Engineer: The target is a glycosyltransferase subfamily 4-like N-terminal domain-containing protein from a marine sediment metagenome.

Target: MKLKPGDFLVNINRGKDPWAVLRRWASGPYSHCFLYMGVLRLGATRYRACAGRMPMIFESYGRGASLRLLSERYGQKVVVMRLNKYRGRIPKVLREAIKLASDPQSHYDYYVIATHIIPWLILQKLHIPVPLKYHRNKLLVCGEACAEVFWRAGIEVVPKDIVPMPGDFVTGSDLLEEVGQGELAEEWV

Starting minibinder: QKYTKEEVEEMLDKAQDAFVDAWLKHLEASNDGDDDDDDLEDAQEDFIDKLEDFVIMLALYAAKNQ

Computed backbone of the complex, before any changes:
């Protein structure tokens, strides 16, 4: 499967232990969601390997909206949703995601800038290639920021009068279609 | 040298807009299947310049809101 910028990914709780089954019935099978932004290439040249390929995602959790690395989510089971119309607006969707994640008057998270981009700039000065890959974690919740990004781009992927849950994007949207499911992997970029 | 809170907020808004536009252009150049180094390198340089400007304005904004 190949991800395209603008694809919307939703984590699937498919654990087989009794507690995972209980959580699914209590809170639904979908635990988190995020927007694939595409790859940011740092330091690439024709005669050098692309040392700083940063496949980016937009997500919101405890600290607010942020841009993160897709590699933090590798190994997680996801369903991939894709716009079935308005695909010409995807650049605006990406623009609104960056804008919301960088808004200084809201809760924001400069994690990627502080931990990857700035260190890459320093190491580029020393000509050391930096693999900007994967670090493992888990997360919960928040469809509201992701929905807001689409709404600001003029795309009502979920109704504006609800609090969007991750599952609403999978089963409750006429504008998103499922492209596939699986364990998120580097090969999808 | 000394700026009002309103002036710093306006400067920050402009720096953010420029940074967002530069990030998007860099992202688009990064996802182009063509490995044209000149376009990607230009977008990267602009992204770095706008990032630096934005970080400076963030620092000024933080100082005015203590």
């Amino acid at each position: 499967m190949k991800l395209k910028p603008g694809d919307f990914l939703v984590n699937i709780n498919r654990g087989k232990d009794p507690w995972a089954v209980l959580r699914r019935w209590a809170s639904g099978p979908y635990s988190h969601c995020f927007l694939y932004m595409g790859v940011l290439r740092l330091g690439a040249t024709r005669y050098r390997a692309c040392a700083g390929r940063m496949p980016m995602i937009f997500e919101s959790y405890g600290r607010g909206a942020s841009l993160r690395l897709l590699s933090e989510r590798y190994g997680q089971k996801v369903v991939v949703m894709r716009l079935n119309k308005y695909r010409g607006r995807i650049p605006k969707v990406l623009r609104e995601a960056i804008k919301l994640a960088s808004d200084p008057q809201s809760h924001y998270d400069y994690y990627v800038i502080a931990t990857h981009i700035i260190p890459w700039l320093i190491l580029q000065k020393l000509h050391i290639p930096v693999p900007l890959k994967y670090h493992r974690n888990k997360l919960l919740v928040c469809g509201e920021a992701c929905a807001e990004v689409f709404w600001r781009a003029g795309i009502e992927v979920v109704p504006k009068d609800i609090v969007p849950m991750p599952g609403d994007f999978v089963t409750g949207s006429d504008l998103l279609e499922e492209v596939g499911q699986g364990e998120l992997a580097e090969e999808w970029v | 040298q000394k700026y009002t809170k309103e002036e710093v907020e306006e400067m920050l808004d402009k720096a953010q807009d420029a940074f967002v536009d530069a990030w998007l252009k860099h992202l688009e150049a990064s996802n182009d299947g063509d490995d044209d180094d000149d376009d990607l390198e230009d977008a990267q340089e602009d992204f770095i310049d706008k990032l630096e400007d934005f970080v400076i304005m963030l620092a000024l904004y933080a100082a005015k809101n203590q």

How does the binder sit?

Analyst: Its first helix lies across the target's Arg95–Ser102 helical stretch and Gly38–Arg41 strand, with binder Trp23 against target Leu40, Leu67, Ile98 and Ile113. Its second helix reaches target Gly43, Pro104, Ile117 and Leu121. All structures and outcomes here are computed, not measured. This design is our initial reference, the best so far.

Engineer: The first round is Glu28Ile with Ser30Trp. Binder Glu28 grazes target Pro91; Ser30 packs against target Leu40 and Arg41, hydrogen-bonding to Arg41's backbone. How would affinity compare?

Analyst: Predicted affinity is far lower, with no reliable pose. Tryptophan may crowd the strand, though the edits aren't separated.

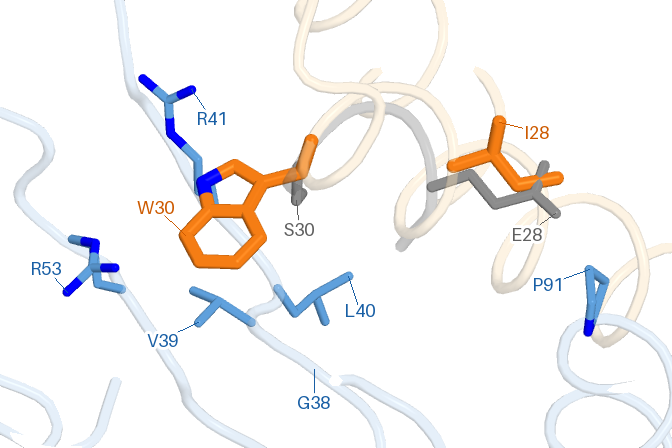
Ser30Trp and Glu28Ile overlaid on the earlier pose near target Leu40, Arg41 and Pro91, with old side chains gray, new ones orange and target residues blue. In every panel, a dashed line is a polar contact in that particular model; only those that persist from model to model count as bonds in the text.

Engineer: Classify the effect of Ser30Tyr, at that same strand contact, with Asp32Glu, in a binder loop without steady target contact.

Analyst: Predicted binding decreases, and the pose is uncertain. Again, a ring may not fit where serine's small hydroxyl does.

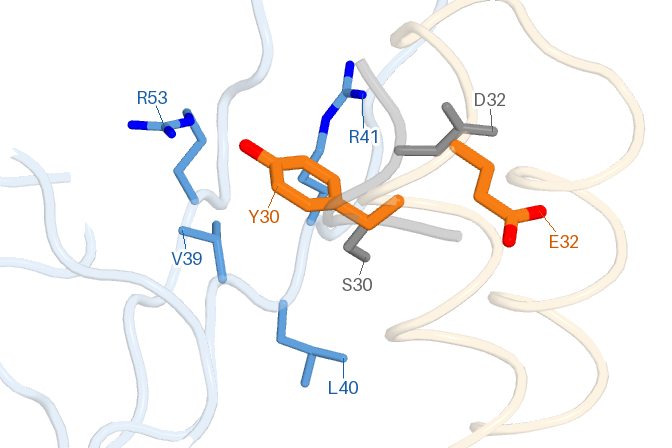
Ser30Tyr and Asp32Glu overlaid on the earlier pose near target Val39, Leu40 and Arg41.

Engineer: Do Leu12Glu and Leu40Asp damage the interface? These binder leucines rest on target Pro104 and Arg41, respectively.

Analyst: Yes, predicted binding suffers badly, and no convincing pose emerges. Both swap nonpolar packing for charge, which is probably costly even beside an arginine.

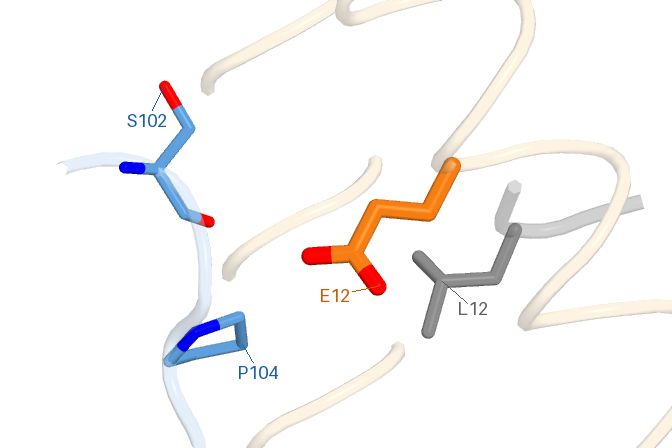
Leu12Glu near target Ser102 and Pro104.

Engineer: Would I regret ordering Gln16Ile with Asn31His? Binder Gln16 hydrogen-bonds to target Ser102 and Lys99's backbone; Asn31 touches target Gly38 and bonds to Val39's backbone.

Analyst: Probably; predicted binding gets worse, without a trustworthy pose. Isoleucine's side chain cannot hydrogen-bond, and histidine may not match asparagine's geometry.

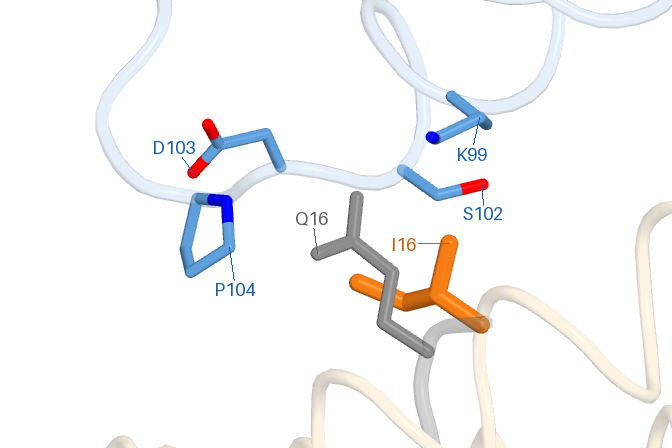
Gln16Ile near target Lys99, Ser102 and Pro104.

Engineer: How do Leu12Pro, Asn31Gln and Leu40Ile affect recognition? The original residues meet target Pro104, Val39 and Arg41, respectively.

Analyst: Modelled recognition suffers, and the placement is unresolved. Proline may disrupt the first helix, or glutamine may overshoot asparagine's backbone partner.

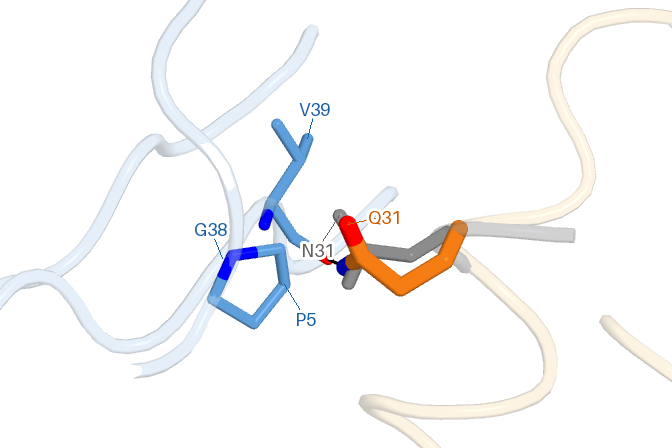
Asn31Gln near target Pro5, Gly38 and Val39.

Engineer: Do His26Phe, Gln44Leu and Phe47Pro favour binding? Binder His26 touches target Leu40 and bonds to Arg41's backbone. Gln44 touches target Leu42 and Trp120 and bonds to Gly43's backbone. Phe47 packs against target Leu40 and Ile117.

Analyst: They strongly disfavour predicted binding, leaving no dependable pose. Proline removes an aromatic contact and could break the second helix, but any of these edits might contribute.

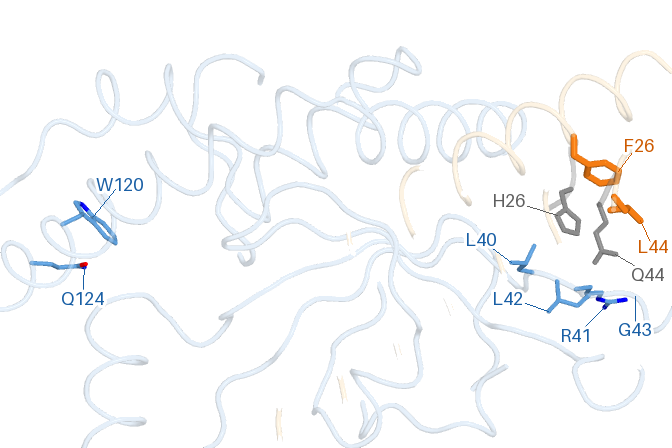
Gln44Leu and His26Phe near target Leu40, Arg41, Leu42, Gly43 and Trp120.

Engineer: Imagine the reference with Gln16Ile and Asp37Tyr. Binder Gln16 makes those hydrogen bonds around target Ser102, and Asp37 touches target Thr45.

Analyst: Expected affinity is lower, with the pose in doubt. Both Ile16 variants fare worse, consistent with lost hydrogen bonds, though neither isolates that edit.

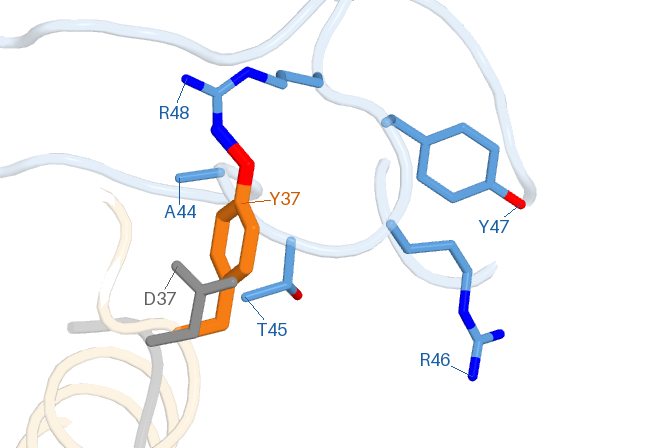
Asp37Tyr near target Ala44, Thr45 and Arg46.

Engineer: Classify Leu40Asp with Tyr61Gln. Binder Leu40 lies against target Arg41, while Tyr61 only brushes target Gln105.

Analyst: Predicted binding is greatly decreased, and the binder has no clear placement. Asp40 recurs in a large drop, suggesting charge cannot replace leucine's packing.

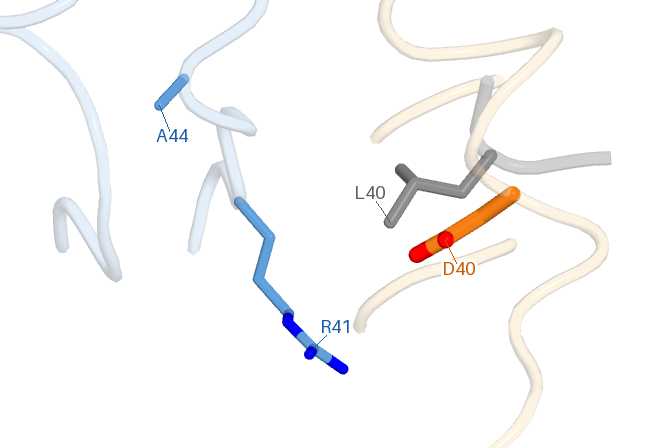
Leu40Asp near target Arg41 and Ala44.

Engineer: Do Leu12Pro and Leu24Val damage the interface? These binder leucines contact target Pro104 and Leu94, respectively.

Analyst: Yes, binding likely suffers, and the modelled pose is unreliable. Both replacements are shorter and less suited to a helix, so either could loosen the fit.

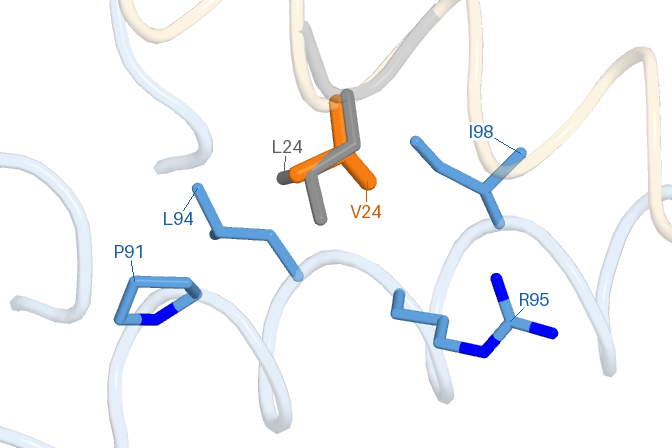
Leu24Val near target Pro91, Leu94, Arg95 and Ile98.

Engineer: Would I regret Leu27Phe with Ser30Ile? Binder Leu27 covers target Gly38 through Leu40, beside Ser30's bond to target Arg41.

Analyst: Probably; predicted binding gets much worse, with no credible pose. Both add bulk against the strand, and every larger replacement for Ser30 accompanies a loss, suggesting little room.

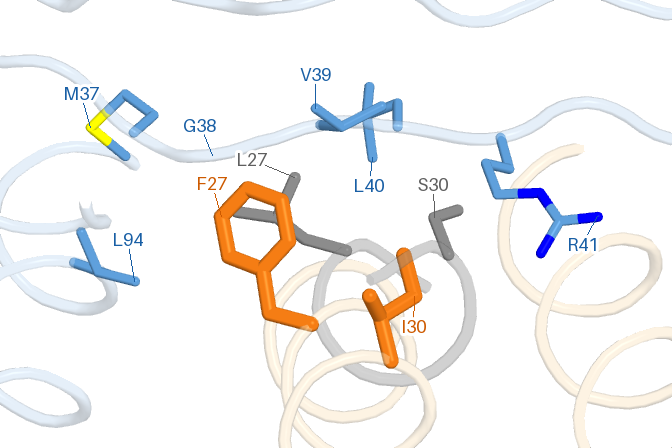
Leu27Phe and Ser30Ile near target Gly38, Val39, Leu40 and Arg41.

Engineer: What do Asp17Glu, His26Phe and Leu60Met do for recognition? Binder Asp17 and Leu60 lack steady target contacts; His26 meets target Leu40 and Arg41's backbone.

Analyst: Predicted recognition improves, making this the reference. Glu17 forms salt bridges with target Arg95 and Lys99, plausibly through its longer reach. Phe26 gives up histidine's hydrogen bond but packs across target Leu40, Arg41 and Leu42. Met60 makes no steady contact. Binder Ser30 also gains a backbone bond to target Arg41, and Asp38 a salt bridge to target Arg46. The credit can't be divided, but Phe26's earlier setback may reflect its companion edits.

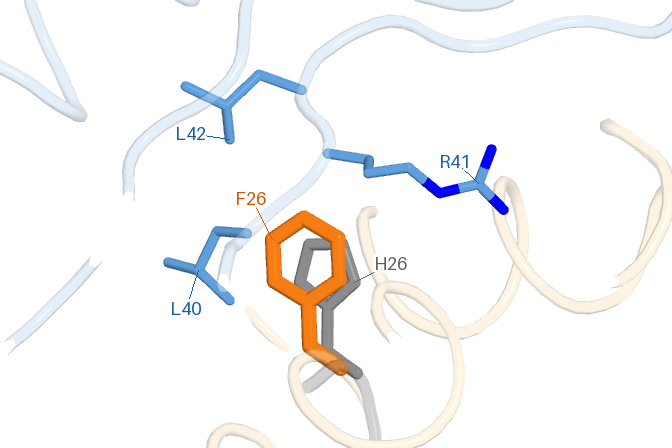
His26Phe near target Leu40, Arg41 and Leu42.

Engineer: Do Leu27Met and Glu28Ile favour binding? Binder Leu27 now touches target Met37, Gly38 and Leu40; Glu28 still skims target Pro91.

Analyst: Predicted binding is about the same, so the reference stays. Met27 trades target Gly38 for Met56, apparently an even nonpolar exchange, and Ile28 finds no steady partner. That makes Trp30 the likelier cause of the first round's drop.

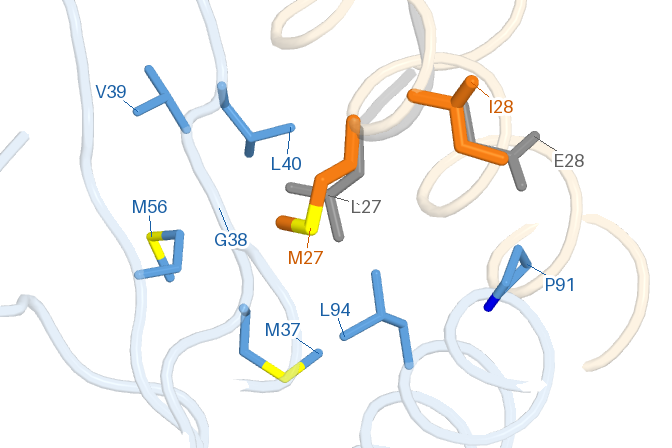
Leu27Met and Glu28Ile near target Met37, Gly38, Leu40, Met56 and Pro91.

Engineer: Imagine the reference with Glu9Lys and Gln16His. Binder Glu9 has no lasting contact, while Gln16 bonds to target Lys99 and Ser102.

Analyst: Predicted affinity is higher, and both edits carry forward. His16 keeps hydrogen bonds to target Ser102's side chain and backbone while packing against Lys99, Asp103 and Pro104. Lys9 only grazes target Gln105. Unlike isoleucine, histidine combines packing with hydrogen bonding, which may outweigh contacts lost by binder Phe19, Gln44 and Phe47, although Lys9 could contribute.

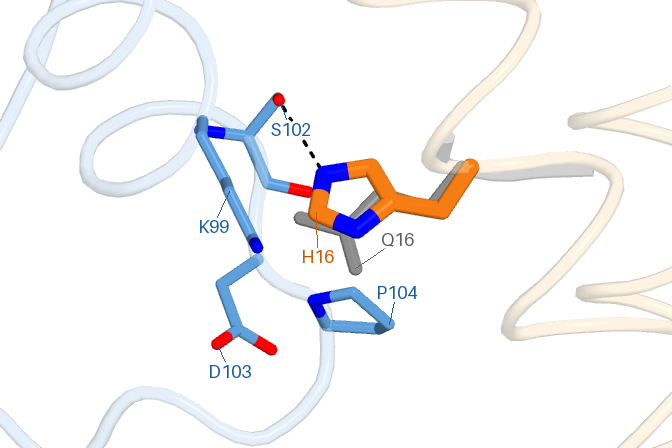
Gln16His near target Lys99, Ser102, Asp103 and Pro104.

Engineer: Classify Glu17Pro, Val20Leu and Ala29Ser. Binder Glu17 pairs with target Arg95 and Lys99, Val20 nestles against those and Ile98, and Ala29's backbone bonds to target Arg41.

Analyst: Predicted binding is sharply decreased, with no settled pose. Proline cannot make the salt bridges and may kink the helix; leucine might also overfill valine's space.

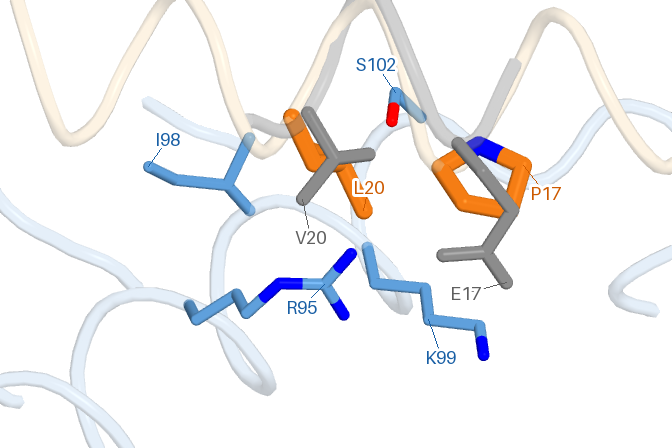
Val20Leu and Glu17Pro overlaid on the earlier pose near target Arg95, Ile98 and Lys99.

Engineer: Do Phe54Tyr and Tyr61Gln damage the interface? Binder Phe54 now packs against target Pro104, and Tyr61 hydrogen-bonds to target Gln105.

Analyst: Yes, predicted binding suffers. Tyr54 bonds to target Ser102's backbone instead of packing on Pro104, Gln61 loses contact, and binder Asp38 and Glu41 let go of target Arg46. The new bond apparently doesn't repay those losses.

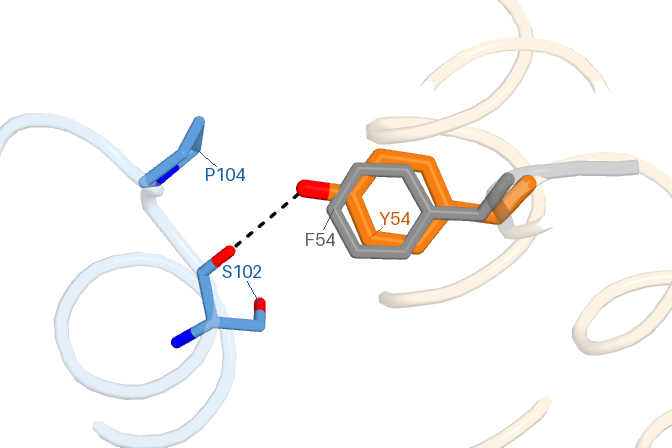
Phe54Tyr near target Ser102 and Pro104.

Engineer: Would I regret Phe19Trp with Phe26Met? Binder Phe19 just reaches target Ser102, while Phe26 spans target Leu40 through Leu42.

Analyst: Probably; predicted binding gets worse. Trp19 packs against target Ser102 and Ile113, but Met26 retains only target Leu40, and binder Ala29, Ser30 and Asp34 lose backbone bonds to target Arg41. Phenylalanine's broad ring may help seat this region against the strand.

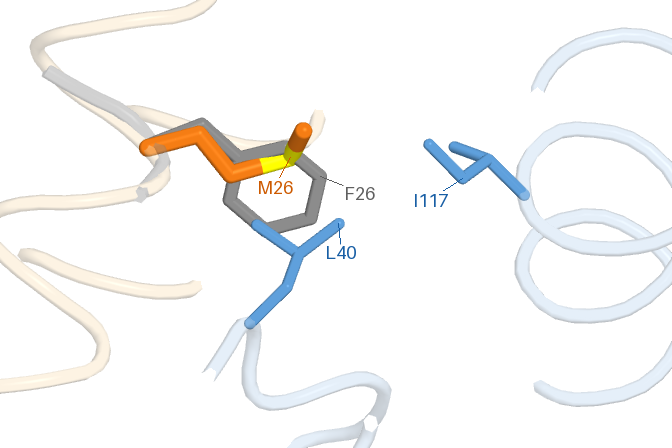
Phe26Met near target Leu40 and Ile117, with the old binder overlaid on the new pose.

Engineer: How do Glu28Leu and Tyr61Trp affect recognition? Binder Glu28 lightly touches target Pro91, and Tyr61 bonds to target Gln105.

Analyst: Predicted recognition improves, giving a new reference. Leu28 packs against target Pro91, a nonpolar ring it may reach better than Ile28 did. Trp61 merely brushes target Gln105, and binder Asp34's bond to target Arg41 disappears, as do the links to Arg46. The contacts therefore explain the gain only partly.

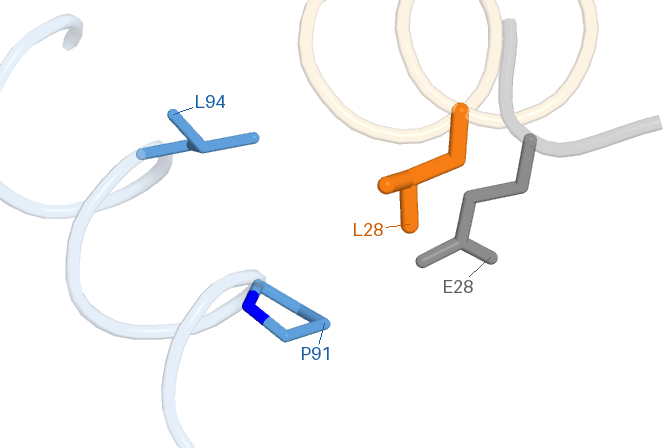
Glu28Leu near target Pro91 and Leu94.

Engineer: Which design is best overall?

Analyst: That one, carrying Glu9Lys, Gln16His, Asp17Glu, His26Phe, Glu28Leu, Leu60Met and Tyr61Trp. It is predicted to bind far better than the start, with a confidently modelled interface.

Final binder: QKYTKEEVKEMLDKAHEAFVDAWLKFLLASNDGDDDDDDLEDAQEDFIDKLEDFVIMLAMWAAKNQ

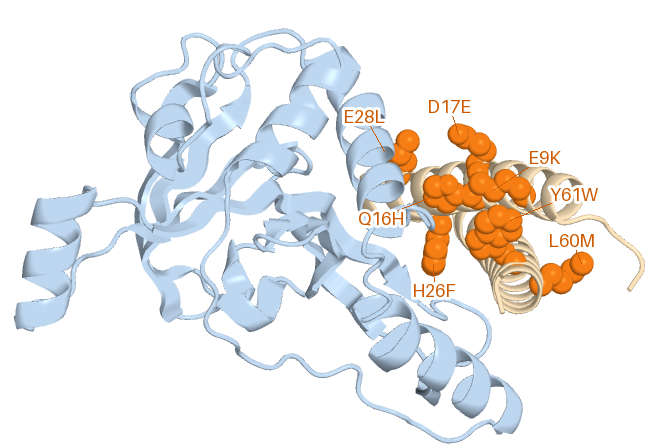
The final complex, with the target pale blue, the binder pale orange and changed side chains as orange spheres.

Engineer: What does this target want from a binder?

Analyst: The predictions favour a nonpolar first-helix face: Val20 and Trp23 around target Ile98, Leu24 and Leu28 at target Pro91, and aromatic Phe26 with leucine or methionine at 27 along the target strand. Binder Leu12 and Leu58 cover target Pro104, while binder Leu40, Phe47 and Ile48 meet target Arg41, Ile117 and Leu121.

Around that, they favour acidic Glu17 and Asp21 facing target Arg95, His16 bonding to target Ser102, and polar Ser30, Asn31 and Gln44 bonding to the target backbone. They argue against helix prolines, bulk at binder position 30, isoleucine at 16, and acids replacing binder Leu12 or Leu40. Since edits always come in groups, these preferences remain inferences.